# Comparing nanobody variants against a Thermoproteaceae peroxiredoxin

The target is a peroxiredoxin from Thermoproteaceae, or possibly one domain of it, and the binder is a 122-residue nanobody. No binding measurements enter this account: every structure and every outcome is computed.

Target sequence: MGERVGIVLASDDPERLYVAATYVATELAMGKEVVIFAAGRSVLALAGRGGAGGPYYEKMRELKVDWHSLLKASKPLGLKIVACETALRIYEVSPDELDKELVDAVSSMYTFLEEVGNGRVVAF

Starting nanobody: QVQLQESGGGLVQPGGSLRLSCAASGFGFRPLVMSWVRQAPGEGREWVSSIVVGHGRTYYDDSVKGRFTIARDNVKNTLYLLMDSLKSDDTAVYYCTTLYEDIEIGAPKVVWGQGTQVTVSS

Residues are numbered sequentially along each chain, not by an antibody scheme. The target site spans two helical stretches, Tyr18 to Met30 and Ser69 to Ser74, along with Leu63 and the loop residues Gly31, Lys64, Val65, Pro76 and Leu77.

In the starting nanobody, Val33 and Tyr59 rest against target Leu77, Trp47 against target Pro76, and Val52 against target Ala29. The third binding loop, CDR3, contributes Pro108, Lys109 and Val110. Each design is made from the best so far, called the parent, and compared with it.

## Design 1: V110L

Would V110L help or hurt the interaction with the target?

Prediction: It hurts. Val110 in CDR3 lies against target Ser69, but with leucine the nanobody has no reliable modelled position. The longer side chain may fit poorly in this parent, and the mutation is dropped.

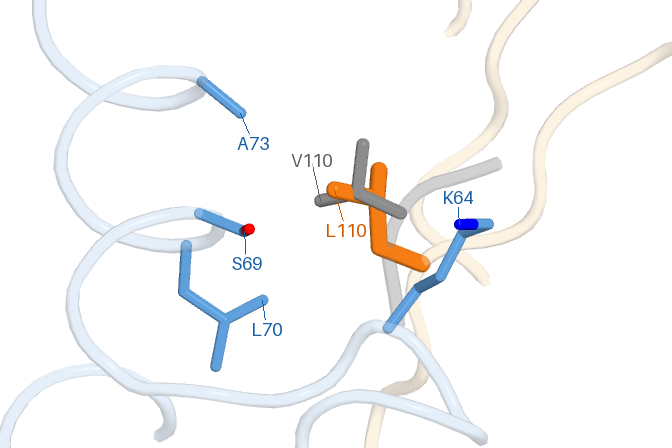
V110L beside target Lys64, Ser69, Leu70 and Ala73, with the old side chain gray, the new one orange and target residues blue. Each close-up shows one of several predicted models, with close polar atoms joined by dashes; the text follows the consensus of the predictions, so the two can differ.

## Design 2: A107I

What is the net effect on binding when the parent acquires A107I?

Prediction: A net loss. Ala107 in CDR3 only grazes target Tyr18, and the isoleucine variant cannot be placed with confidence. A bulky, branched side chain may be hard to accommodate here, so alanine stays.

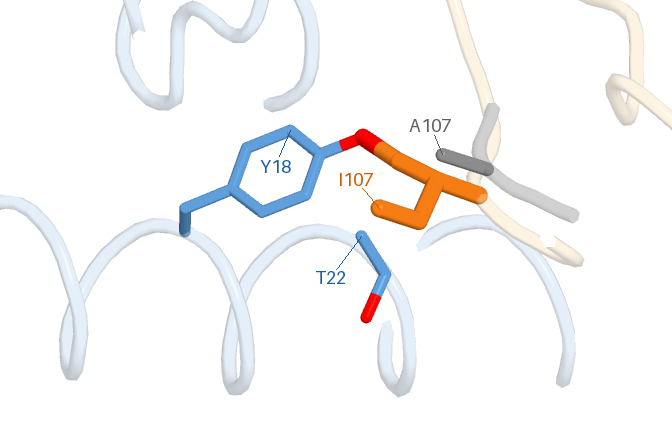
A107I with target Tyr18 and Thr22.

## Design 3: L32F

Would L32F disrupt binding to the target?

Prediction: No, binding looks undisturbed. Leu32 in CDR1 brushes target Ala29, and phenylalanine sits more fully against it. The added nonpolar contact brings no clear advantage, so the parent is retained.

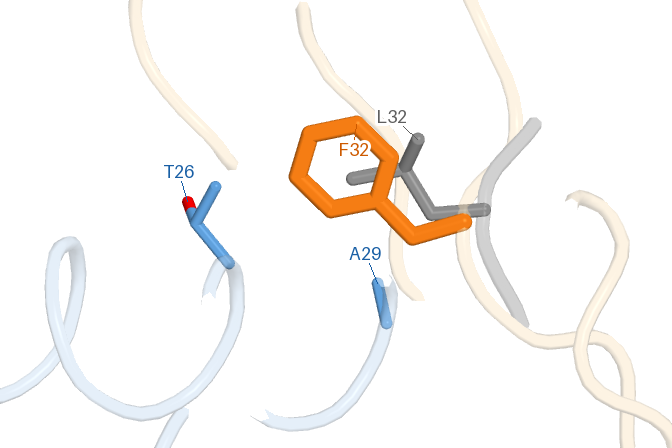
L32F near target Thr26 and Ala29.

## Design 4: H55E

Might the H55E variant bind the target more poorly?

Prediction: Yes, poorer binding is expected. His55 in CDR2 lightly touches target Ala29 and Gly31, while the glutamate variant yields no dependable complex. Neither target residue offers a positive charge, which may leave the carboxylate without a partner. Histidine remains.

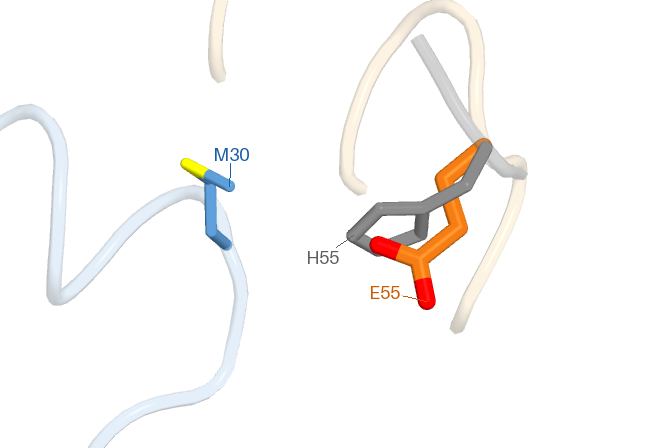
H55E near target Met30, with the old binder laid onto the new pose.

## Design 5: S50T

Would S50T strengthen or weaken the interaction?

Prediction: It weakens it. Ser50 in CDR2 just reaches target Pro76 and Leu77. Threonine adds only a methyl group, yet the binding arrangement becomes uncertain, perhaps because there is little room for a branch. Serine is kept.

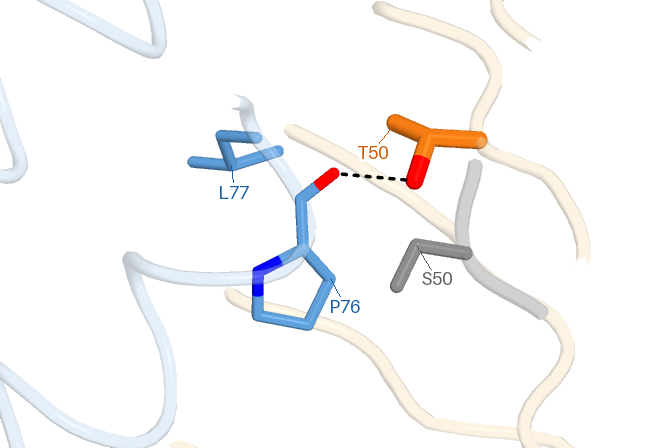
S50T beside target Pro76 and Leu77.

## Design 6: R57Y

On balance, what does R57Y do to binding?

Prediction: Binding declines. Arg57 in CDR2 skims target Gly31, and replacing its flexible, charged chain with an aromatic ring leaves no convincing placement. So faint a contact does not explain the loss. The parent stands.

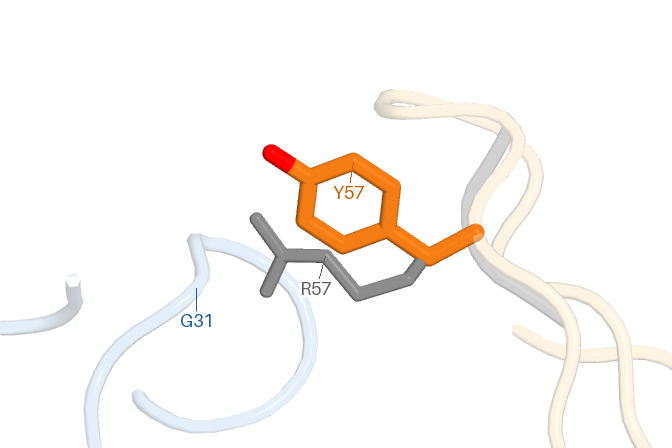
R57Y with target Gly31.

## Design 7: F29G, H55N and R57K

Would F29G, H55N and R57K together disrupt binding?

Prediction: Yes, binding is disrupted. Binder Phe29 in CDR1 has no consistent target contact, while His55 and Arg57 lightly touch target Gly31. The variant's position is unresolved. Glycine might loosen CDR1, but the three effects cannot be separated, and none of the mutations is kept.

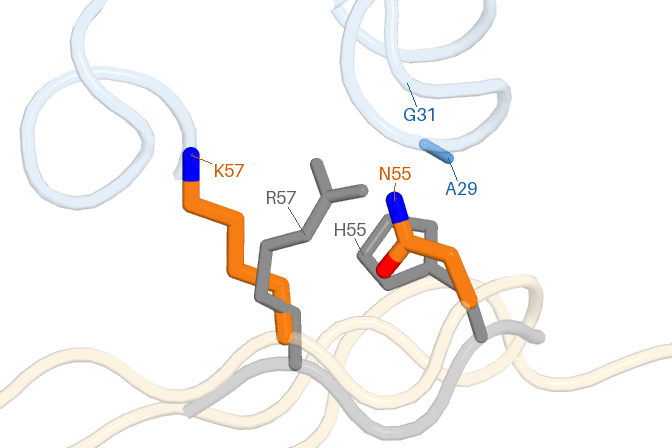
H55N and R57K near target Ala29 and Gly31.

## Design 8: V33M, V52M and H55M

Should poorer binding be expected from V33M, V52M and H55M?

Prediction: Yes, it should. The parent's compact valines meet target Leu77 and Ala29, with His55 nearby. Three long methionines give no trustworthy complex and may crowd this patch, though none can be blamed individually. The parent is unchanged.

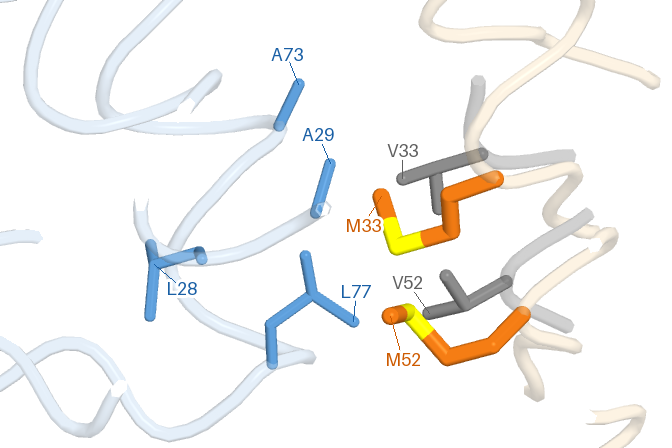
V52M and V33M with target Leu28, Ala29, Ala73 and Leu77.

## Design 9: V52I

Would V52I help or hurt the interaction?

Prediction: Neither, really. Val52 in CDR2 presses against target Ala29, whereas isoleucine only brushes target Leu28 and Ala29. Binder Leu32 now settles onto that alanine, possibly compensating. Valine stays in the parent.

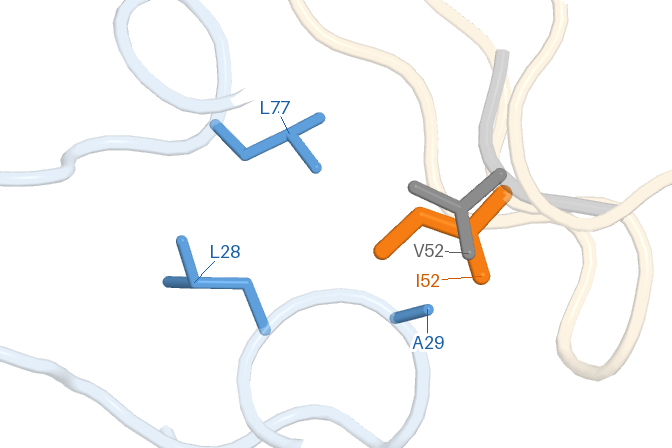
V52I beside target Leu28, Ala29 and Leu77.

## Design 10: H55E, R57I and K109R

What is the net effect of combining H55E, R57I and K109R?

Prediction: A net loss in binding. Lys109 in CDR3 hydrogen-bonds to the backbone of target Leu63 and lies along target Lys64, while the two CDR2 residues make only light contact. The variant has no reliable placement and is set aside. Since H55E is unfavorable alone, arginine need not be at fault.

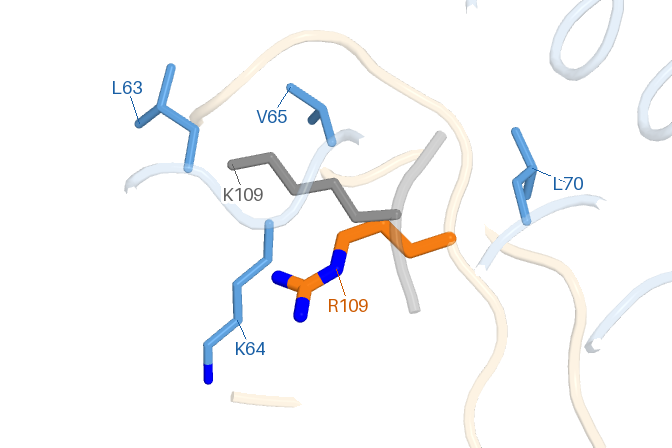
K109R with target Leu63, Lys64, Val65 and Leu70.

## Design 11: P108I

Would P108I disrupt binding to the target?

Prediction: No, it greatly enhances binding. Like proline, Ile108 in CDR3 makes a backbone hydrogen bond to target Tyr18 and nestles against target Thr22 and Leu70. Binder Leu99 also gains contact with target Leu70.

Position 108 keeps the same partners, so the benefit may lie in the quality of the fit. Isoleucine offers more nonpolar surface and frees the backbone from proline's ring, which could let the loop seat better. This design becomes the parent.

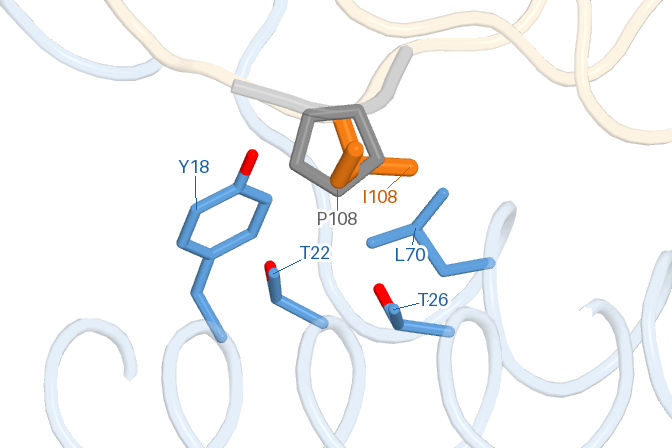
P108I among target Tyr18, Thr22, Thr26 and Leu70.

## Design 12: V52T, H55N and I108P

Might a variant with V52T, H55N and I108P bind more poorly?

Prediction: Yes, far more poorly. The complex is no longer well defined. Restoring proline, in place of the isoleucine against target Thr22 and Leu70, plausibly contributes. However, threonine also puts a hydroxyl where Val52 meets nonpolar target Ala29 and Leu77, and the lightly engaged His55 changes too. The parent is retained.

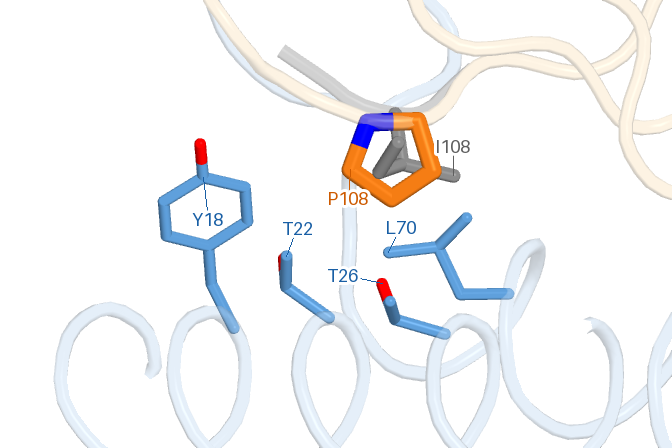
I108P among target Tyr18, Thr22, Thr26 and Leu70.

## Design 13: V52I

Would V52I help or hurt now that the parent carries Ile108?

Prediction: It hurts. Valine and isoleucine both lie against target Ala29 and Leu77, so the contacts do not explain the difference. The same mutation is neutral in Design 9, suggesting that its effect depends on the surrounding sequence. This design is set aside.

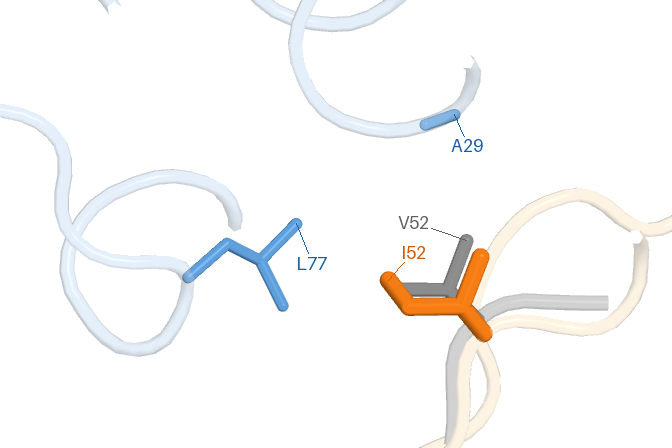
V52I with target Ala29 and Leu77.

## Design 14: V52I, L99I and V110L

What is the net effect on binding of V52I, L99I and V110L together?

Prediction: A net gain. Ile52 keeps the contacts with target Ala29 and Leu77. In CDR3, Ile99 holds on to target Leu70 and trades target Ala25 for Ala73, while Leu110 retains target Ser69 and also reaches Ala73.

Closer nonpolar packing around that small alanine may explain the gain. V52I and V110L have each been unfavorable alone, and L99I is not tested separately, so the credit belongs to the combination. All three pass into the new parent.

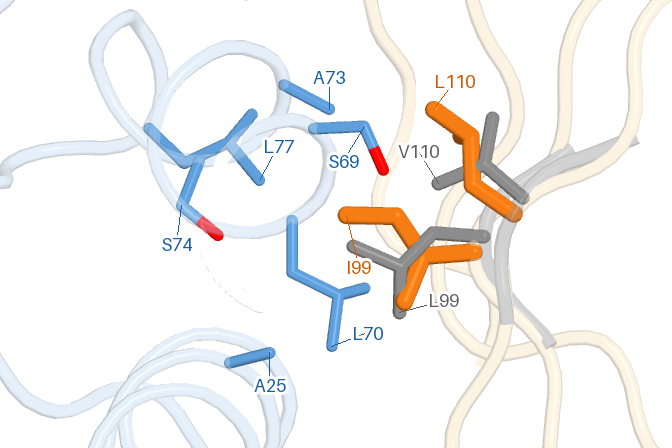
L99I and V110L with target Ala25, Ser69, Leu70, Ala73, Ser74 and Leu77.

## Design 15: A107I

Would A107I disrupt binding in this parent?

Prediction: Yes, binding suffers. Ala107 grazes target Tyr18 and Val65. Isoleucine leans more firmly on Val65, but binder Lys109 loses its packing against target Lys64. Extra bulk may displace the loop, which would also fit Design 2. Alanine stays.

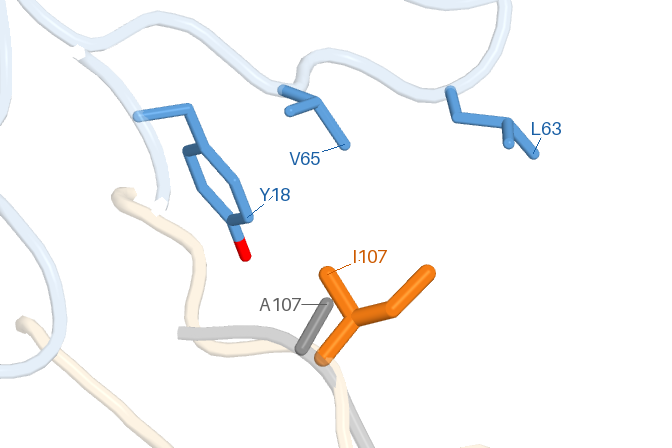
A107I near target Tyr18, Leu63 and Val65.

## Design 16: V33A

Might the V33A variant bind the target more poorly?

Prediction: No, it should bind better. Val33 in CDR1 rests on target Leu77, which alanine hardly reaches, but binder Leu32 now packs against target Ala29. The smaller side chain may let the neighboring residues settle closer. This design becomes the parent.

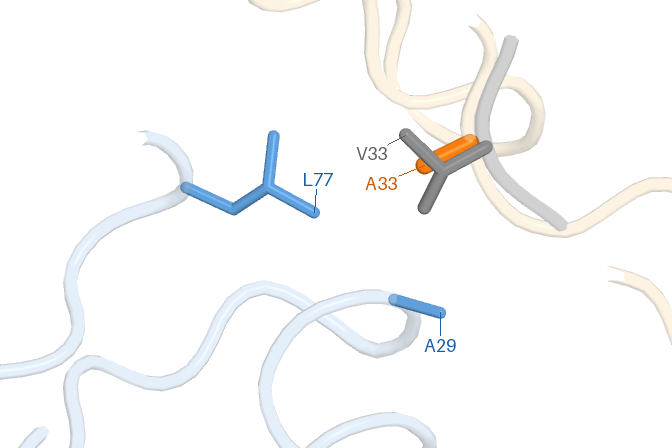
V33A beside target Ala29 and Leu77.

## Design 17: H55N

Would H55N help or hurt the interaction?

Prediction: Neither, really. In this parent, His55 lies against target Met30 and hydrogen-bonds to its backbone, whereas asparagine merely brushes target Gly31. The similar outcome suggests that these contacts add little overall, perhaps because water can replace the hydrogen bond. The parent keeps histidine.

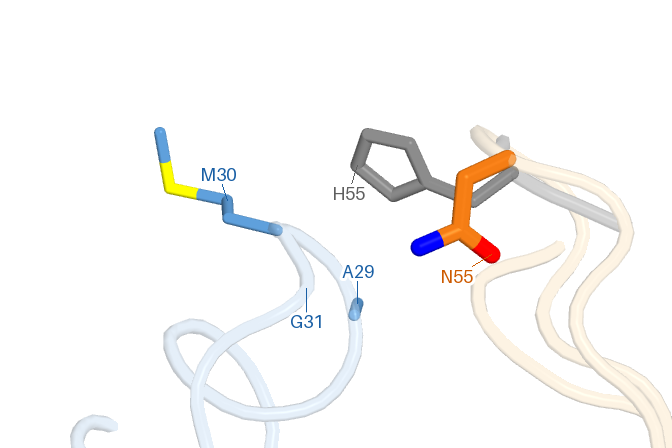
H55N near target Ala29, Met30 and Gly31.

## The best design and what the target favors

Design 16 is the best overall. It carries V33A, V52I, L99I, P108I and V110L, has a confidently modelled interface, and is predicted to bind far better than the start.

Final nanobody: QVQLQESGGGLVQPGGSLRLSCAASGFGFRPLAMSWVRQAPGEGREWVSSIIVGHGRTYYDDSVKGRFTIARDNVKNTLYLLMDSLKSDDTAVYYCTTIYEDIEIGAIKLVWGQGTQVTVSS

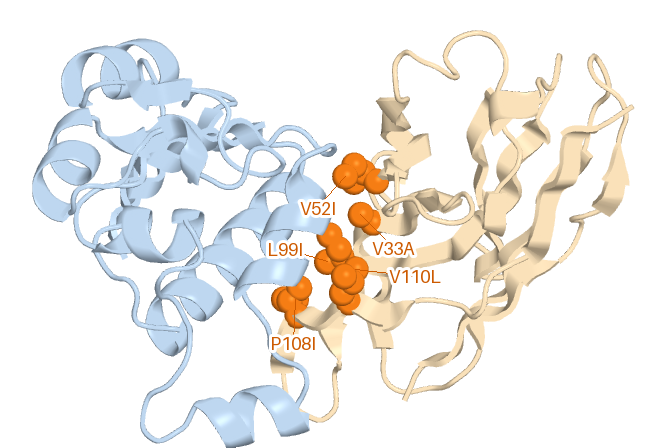
The whole final complex, with the target pale blue, the binder pale orange and the side chains that differ from the start as orange spheres.

The predictions favor branched, nonpolar CDR3 side chains against the target's helices. The clearest preference is for Ile108, which contacts target Thr22 and Leu70 and makes a backbone hydrogen bond to target Tyr18. Ile99 and Leu110 meet at target Ala73 and are supported only as a set with Ile52. Binder Lys109 adds a hydrogen bond to the backbone of target Leu63.

Across the rest of the site, the predictions favor nonpolar contact without crowding. Binder Leu32 and Ile52 cover target Ala29, Trp47 meets target Pro76, and Ile52 and Tyr59 cover target Leu77, with Tyr59 also hydrogen-bonding to its backbone. Trp47 and Tyr59 are never varied, so their importance is inferred from contacts alone. Position 33 does better with alanine than with valine, and position 55 accepts histidine or asparagine.

The predictions argue against proline at binder position 108, glutamate at 55, isoleucine at 107, threonine at 50, tyrosine at 57, and methionines placed together at 33, 52 and 55. They also favor judging each mutation in its own parent, since an added contact can cost a neighboring one and a smaller side chain can improve the overall fit.